The target is a DUF2442 domain-containing protein from the Terrabacteria group.

Target sequence: MEYLPCVVQALAGDDFTVYAYFSDGSVRRADIKPLIEQGGVFAQLSDEDFFSSRLTVMNGAVAWDVAGNHDETSCVDLDPWNMYETCECVADPLAEDAA

Starting minibinder: GLKVLARKLSDNALPMRITDDEGNHVYIVIILKDGKYVARISQYMKAYKDKGLKKLIEKYGEEKIKEKFVEVAMKELGMSYEEAKKLFEDLVNQ

Here is the predicted structure of the unmutated complex.
Amino acid sequence: MEYLPCVVQALAGDDFTVYAYFSDGSVRRADIKPLIEQGGVFAQLSDEDFFSSRLTVMNGAVAWDVAGNHDETSCVDLDPWNMYETCECVADPLAEDAA
Amino acid sequence: GLKVLARKLSDNALPMRITDDEGNHVYIVIILKDGKYVARISQYMKAYKDKGLKKLIEKYGEEKIKEKFVEVAMKELGMSYEEAKKLFEDLVNQ
């Protein structure tokens, strides 16, 4: 069966950055500022505290719990396959260097 | 041709990706919440408004895309045809 990208952890970095941890062990870094500046559903994330505090994982995707009640049907989320294919693969920002 | 990948994450969540040979794709999540199924489309990192569900429907016809969606929903979640059809109709109208 082909790998269907699945996010297992999301971490907010500085300046509207997200680190998405995929079930294959890889990590992707995404800059959310362009989406926020574009408006629409992402405009509500323009407050950095709201951005970081509502960031979570829902149904295998990076998501923001904008309603604050973990409602998976009304969250704003990002296509994990799109993130897996287009976002920069980076070292785990939380990893202790074991080398 | 059209290809569907789906993997049930839990009893409450079924993501699927419908894609073609040219990179057009949509990522759909079917969610069971409070005894009701809801389907929604995940957002792209880039603003490609023509790369999602609407692009696939334009290229292949709504009926063919519906058939792929319905087949997976029935197979993986045990929906009736009418439930899956209604869910697809709701999704298209979002």
């Amino acid at each position: 069966m082909e790998y269907l990208p699945c996010v297992v952890q999301a971490l907010a970095g500085d300046d509207f950055t997200v680190y998405a941890y995929f079930s294959d062990g890889s990590v992707r870094r995404a800059d959310i500022k362009p989406l926020i500046e574009q408006g629409g559903v992402f405009a509500q994330l323009s407050d950095e505290d709201f951005f970081s505090s509502r960031l979570t994982v829902m149904n295998g995707a990076v998501a923001w719990d904008v309603a604050g009640n973990h409602d998976e049907t009304s969250c704003v989320d990002l296509d994990p396959w799109n993130m897996y294919e287009t976002c920069e693969c980076v070292a785990d920002p939380l990893a202790e260097d074991a080398a | 041709g059209l290809k569907v990948l789906a993997r049930k994450l839990s009893d409450n969540a079924l993501p699927m990706r419908i894609t073609d040979d040219e990179g057009n794709h949509v990522y759909i999540v079917i969610i069971l919440k409070d005894g009701k199924y809801v389907a929604r489309i995940s957002q792209y990192m880039k603003a490609y408004k023509d790369k999602g569900l609407k692009k696939l429907i334009e290229k292949y016809g709504e009926e063919k895309i519906k058939e792929k969606f319905v087949e997976v929903a029935m197979k993986e979640l045990g929906m009736s045809y009418e439930e899956a059809k209604k869910l697809f109709e709701d999704l298209v109208n979002q």

All structures and binding changes described here are computed predictions, and none has been checked by experiment.

## Candidate 1: Ala47→Ser

Binder Ala47, in the first helix, has no consistent contact with the target. With serine there, predicted binding is unchanged. Ser47 only grazes target Gln38, probably too lightly to matter. The starting design remains the template, the best design so far, on which each new swap is made and judged.

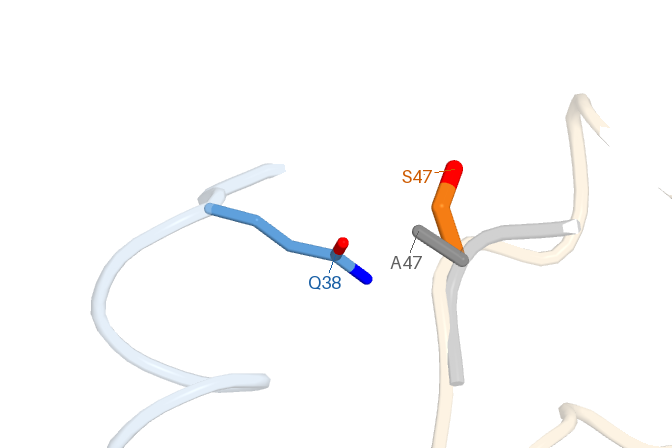
Ala47→Ser beside target Gln38, with the old side chain gray, the new one orange and target residues blue. Only one of the repeated predictions is pictured each time, with dashes for its possible hydrogen bonds; the discussion ignores those that don't recur across predictions.

## Candidate 2: Gln43→Met and Met45→Tyr

Binder Gln43 touches target Val41 and Phe42, while binder Met45 lies in a largely hydrophobic patch including target Ala30, Ile32 and Cys87. Together the swaps improve predicted binding, and both enter the template. Met43 retains backbone hydrogen bonds with target Asp77 and Asp79, and Tyr45 adds a hydrogen bond to the backbone of target Asp31. Either swap could be responsible.

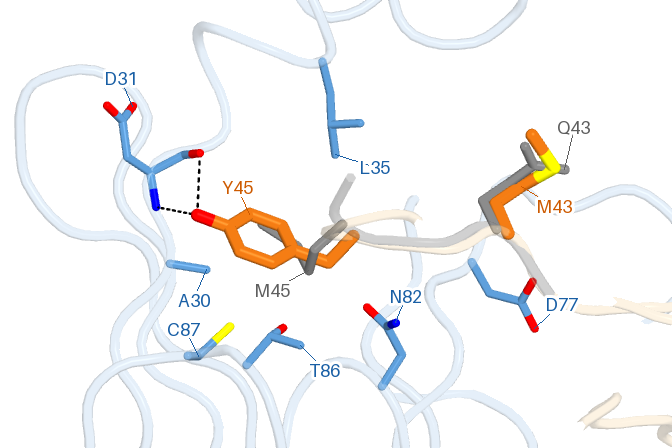
Gln43→Met and Met45→Tyr, with target residues including Ala30, Asp31, Asp77 and Cys87.

## Candidate 3: His25→Gln

Binder His25, on the third strand, rests against target Trp81. Predicted binding is greatly reduced by glutamine, so histidine stays. The complex cannot be modelled reliably, leaving no contacts to explain the loss.

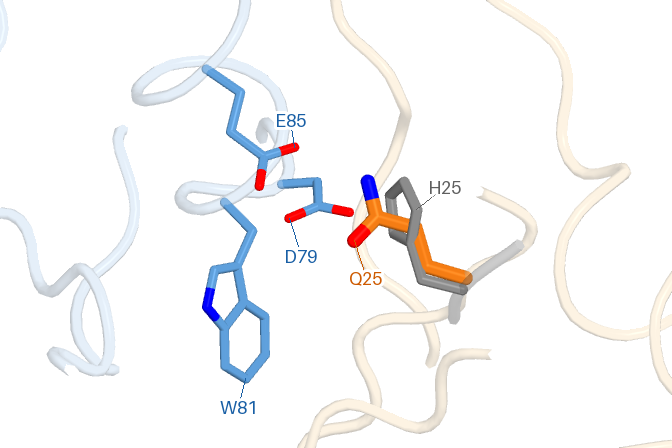
His25→Gln near target Asp79, Trp81 and Glu85.

## Candidate 4: Tyr45→Leu

Binder Tyr45 contacts target Ala30, Ile32 and Cys87 and bonds to the Asp31 backbone. Leucine sharply reduces predicted binding and is dropped. No trustworthy placement of the binder emerges, but the result suggests that hydrophobicity alone is not enough here.

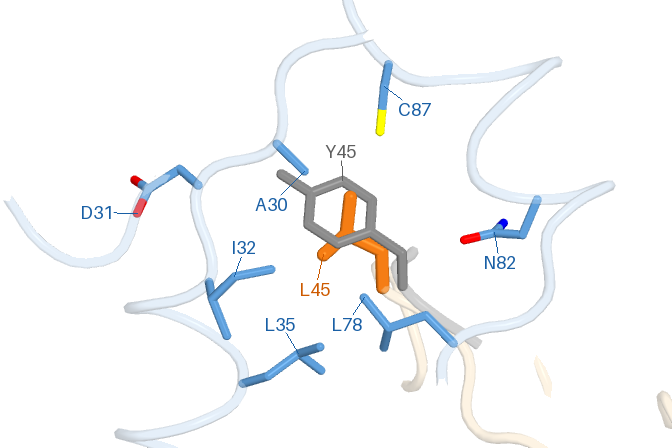
Tyr45→Leu among target residues including Ala30, Asp31, Ile32 and Cys87.

## Candidate 5: Arg17→Tyr and Ile31→Leu

Arg17, on the binder's second strand, touches target Trp81, and Ile31, on its third, touches target Glu72 and Thr73. Predicted binding is essentially unchanged, and neither swap is kept. Tyr17 reaches target Leu4 and bonds to the backbones of Pro5 and Trp81, while Leu31 keeps isoleucine's partners. Added contacts need not bring a net gain.

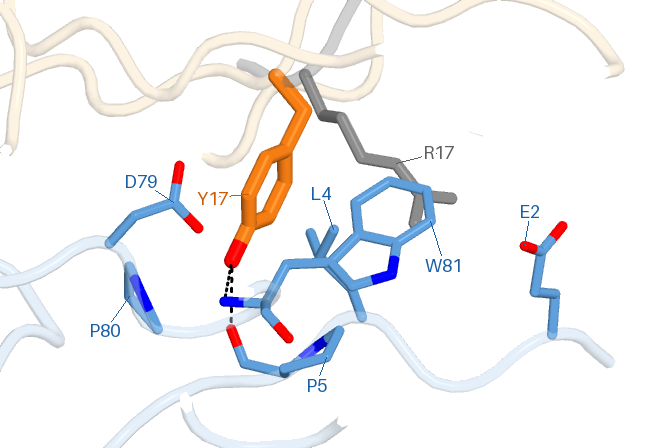
Arg17→Tyr with target residues including Leu4, Pro5 and Trp81.

## Candidate 6: Arg17→Asn

Binder Arg17, still against target Trp81, now changes alone. Predicted binding is improved, and Asn17 joins the template. It also touches Trp81, while binder Thr19 and His25 gain contacts with target Trp81 and Asn82 respectively, and binder Arg7 bonds to the backbone of target Glu2. A shorter side chain may let its neighbours settle closer.

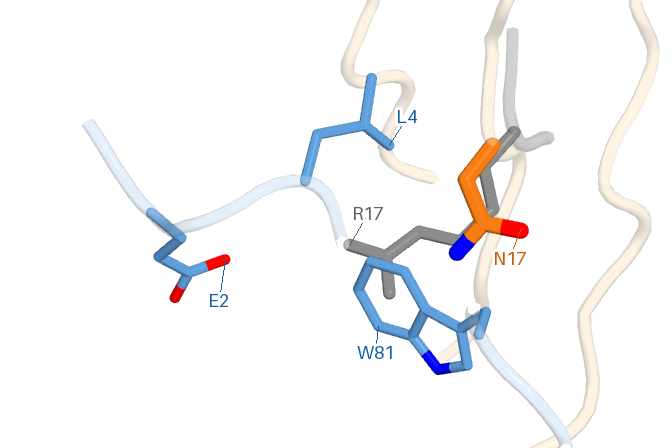
Arg17→Asn with target Glu2, Leu4 and Trp81.

## Candidate 7: Tyr27→Asn

Binder Tyr27, on the third strand, lies against target Leu4, Asp79, Pro80 and Trp81 and hydrogen-bonds to the Pro5 backbone. With asparagine, predicted binding is reduced, so tyrosine remains. Asn27 still meets Asp79 and Pro80 but loses the rest, probably because it lacks the ring's reach and broad surface.

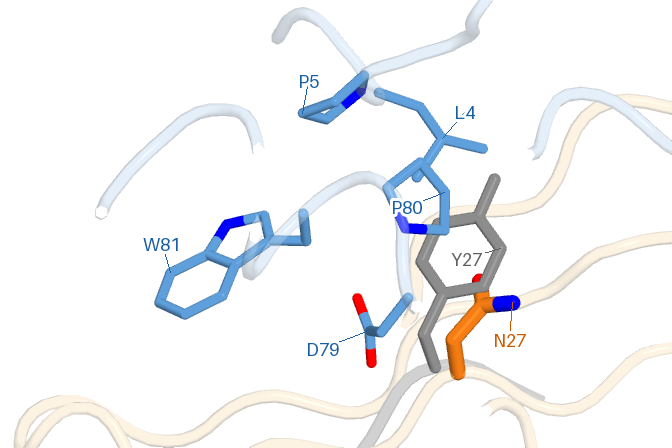
Tyr27→Asn with target Leu4, Pro5, Asp79, Pro80 and Trp81.

## Candidate 8: Tyr45→Asn

Binder Tyr45 occupies the patch around target Ile32, bonding to Asp31 and Asn82. Asparagine greatly improves predicted binding and is carried forward. Asn45 leaves that patch and hydrogen-bonds to target Asp79, whose carboxylate suits an amide donor. The binder shifts, bringing its Met43 against target Val76 and its Tyr44 against target Leu35. The gain may reflect this new seating as much as the new bond.

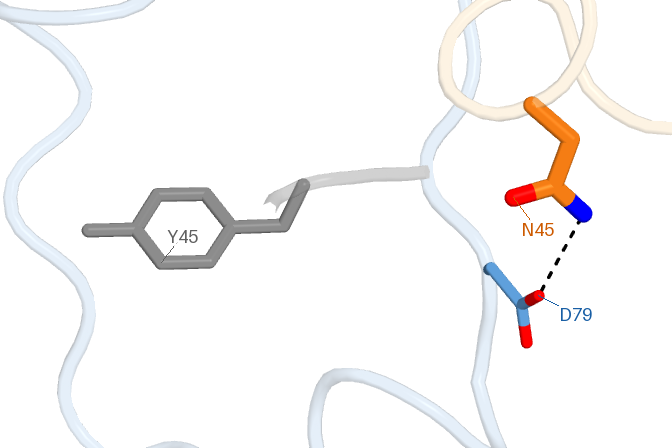
Tyr45→Asn beside target Asp79, with the old binder superimposed on the new pose.

## Candidate 9: Met43→Gln

Binder Met43 touches target Val76, and its backbone bonds to target Asp77. Restoring the original glutamine leaves predicted binding much reduced, so methionine stays. Gln43 keeps both interactions and even adds target Val41 and Phe42, but binder Tyr27 loses target Leu4 and Pro5. Burying a polar amide among hydrophobic side chains may cost more than it returns.

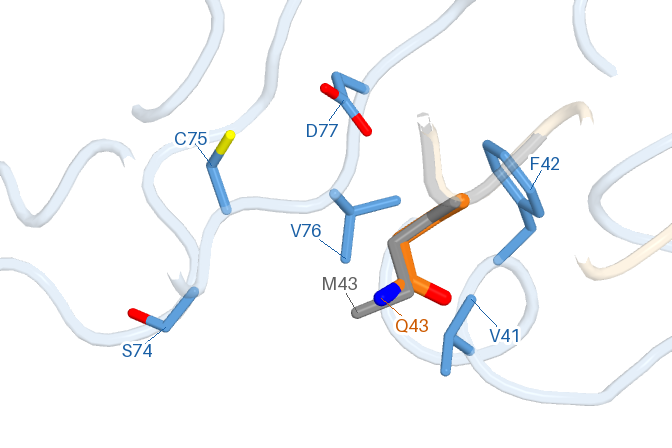
Met43→Gln with target residues including Val41, Phe42, Val76 and Asp77.

## Candidate 10: Met43→Arg

The same binder methionine, next to target Val76, becomes a long, charged residue. Predicted binding is strongly reduced, and the template stands. Arg43 preserves the backbone bond to target Asp77 but loses Val76, and binder Ser42 and Tyr44 lose contacts too. This fits a site that prefers a nonpolar side chain.

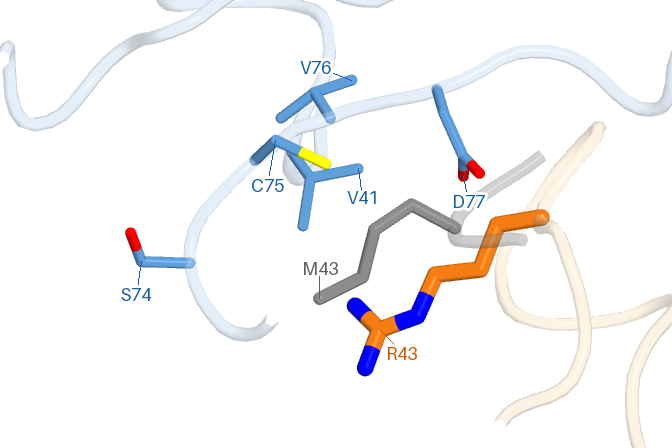
Met43→Arg with target residues including Val41, Val76 and Asp77.

## Candidate 11: Tyr48→Phe

Binder Tyr48, in the first helix, contacts target Leu35, Gln38 and Phe42 and bonds to the Gly39 backbone. Removing its hydroxyl reduces predicted binding, and the swap is discarded. Phe48 keeps Leu35 and Gln38 but loses Phe42 and the bond, suggesting that the hydroxyl helps position the ring in this template.

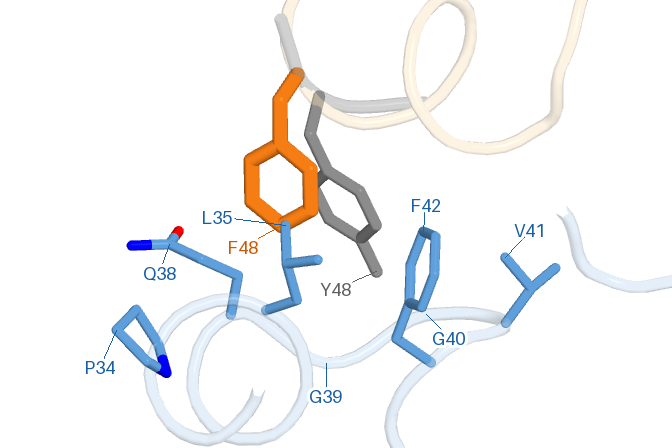
Tyr48→Phe with target residues including Leu35, Gln38, Gly39 and Phe42.

## Candidate 12: His25→Gln

In the current template, binder His25 hydrogen-bonds to target Asp79 and touches Trp81. This time predicted binding is improved, and glutamine is adopted. Gln25 keeps both partners, while binder Asn17 gains a hydrogen bond to Trp81. The same swap was very costly in candidate 3, before the binder acquired Asn17 and Asn45, so its value appears to depend on the surrounding interface.

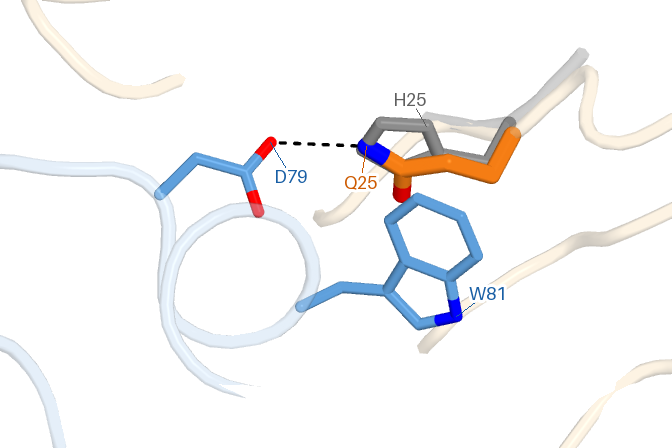
His25→Gln beside target Asp79 and Trp81.

## Candidate 13: Ala13→Val

Binder Ala13, on the second strand, just brushes target Asn59. Predicted binding is sharply reduced with valine, so alanine is retained. Val13 meets Asn59 more fully, but binder Lys3 and Leu5 lose target Glu2, including the lysine's salt bridge. The added bulk may push the sheet out of position.

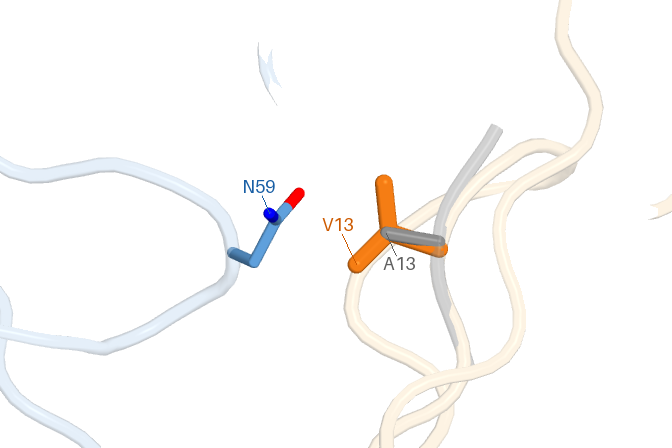
Ala13→Val beside target Asn59.

## Candidate 14: Thr19→Arg and Met43→Gln

Binder Thr19, on the second strand, makes slight contact with target Trp81, and binder Met43 lies against target Val41 and Val76. The pair greatly reduces predicted binding and is set aside. Arg19 forms a salt bridge with target Glu85, but Gln43 loses Val76 and the backbone bond to target Asp77. Candidate 9 makes glutamine a likely contributor, though arginine's own effect is unknown.

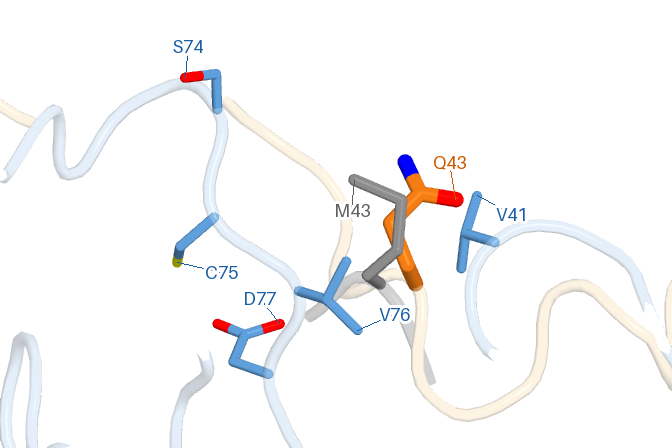
Met43→Gln with target residues including Val41, Val76 and Asp77.

## Candidate 15: Tyr27→Arg

Binder Tyr27 spans target Leu4, Pro5, Pro80 and Trp81. With arginine, predicted binding is strongly reduced, and the template keeps tyrosine. Arg27 forms a salt bridge with target Asp77 and bonds to the Asn59 backbone, but gives up Leu4, Pro5 and Trp81. As with asparagine, polar interactions seem a poor substitute for the ring's fit.

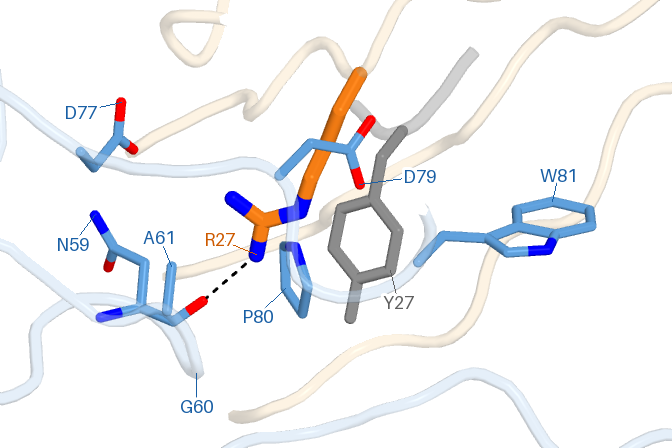
Tyr27→Arg with target residues including Asn59, Asp77, Pro80 and Trp81.

## Candidate 16: Asn45→Tyr

Binder Asn45 hydrogen-bonds to target Asp79. Returning to tyrosine greatly reduces predicted binding, so asparagine stays. Tyr45 goes back to the patch around target Ile32, the Asp79 bond disappears, and binder Met43 loses target Val76. This mirrors candidate 8 and supports the idea that position 45 influences how the whole binder sits.

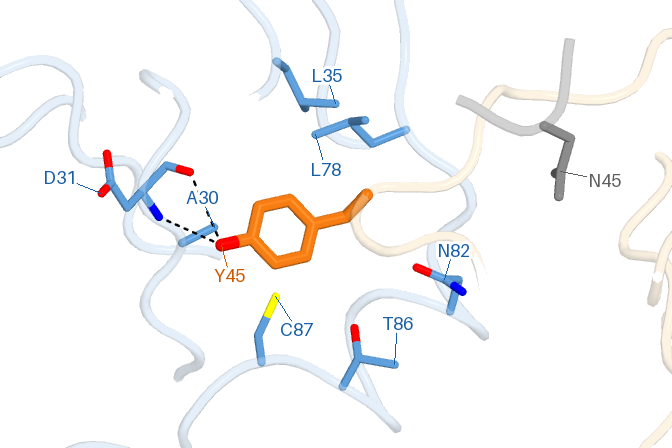
Asn45→Tyr with target residues including Ala30, Asp31 and Cys87, and the old binder superimposed on the new pose.

## What the predictions favor

The best design is candidate 12, with predicted binding greatly improved over the start. It carries Arg17→Asn, His25→Gln, Gln43→Met and Met45→Asn.

Final sequence: GLKVLARKLSDNALPMNITDDEGNQVYIVIILKDGKYVARISMYNKAYKDKGLKKLIEKYGEEKIKEKFVEVAMKELGMSYEEAKKLFEDLVNQ

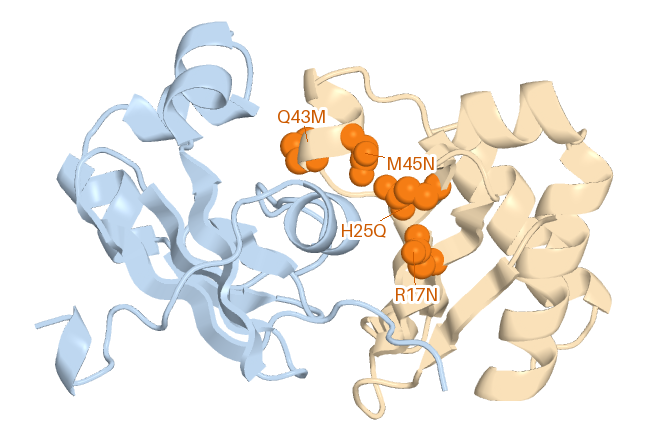
The final complex, with the target pale blue, the binder pale orange and side chains that differ from the start as orange spheres.

In the binder's first helix, the predictions favor nonpolar methionine at 43 against target Val41 and Val76, a small amide at 45 bonding to target Asp79, and tyrosine at 48 beside target Leu35 and Gln38. On the binder's sheet, they favor tyrosine at 27 across target Leu4, Pro5, Pro80 and Trp81, with neutral amides at 17 and 25 bonding to target Trp81 and Asp79 respectively. Gln25 helps only in the template that already has Asn17 and Asn45. Binder Arg40 and Tyr44, never varied, hold target Asp77 through a salt bridge and backbone pairing.

The predictions argue against glutamine or arginine at binder position 43, leucine or tyrosine at 45, extra bulk at 13, and losing the ring at 27 or the hydroxyl at 48. They also favor preserving the established fit over adding a salt bridge at its expense.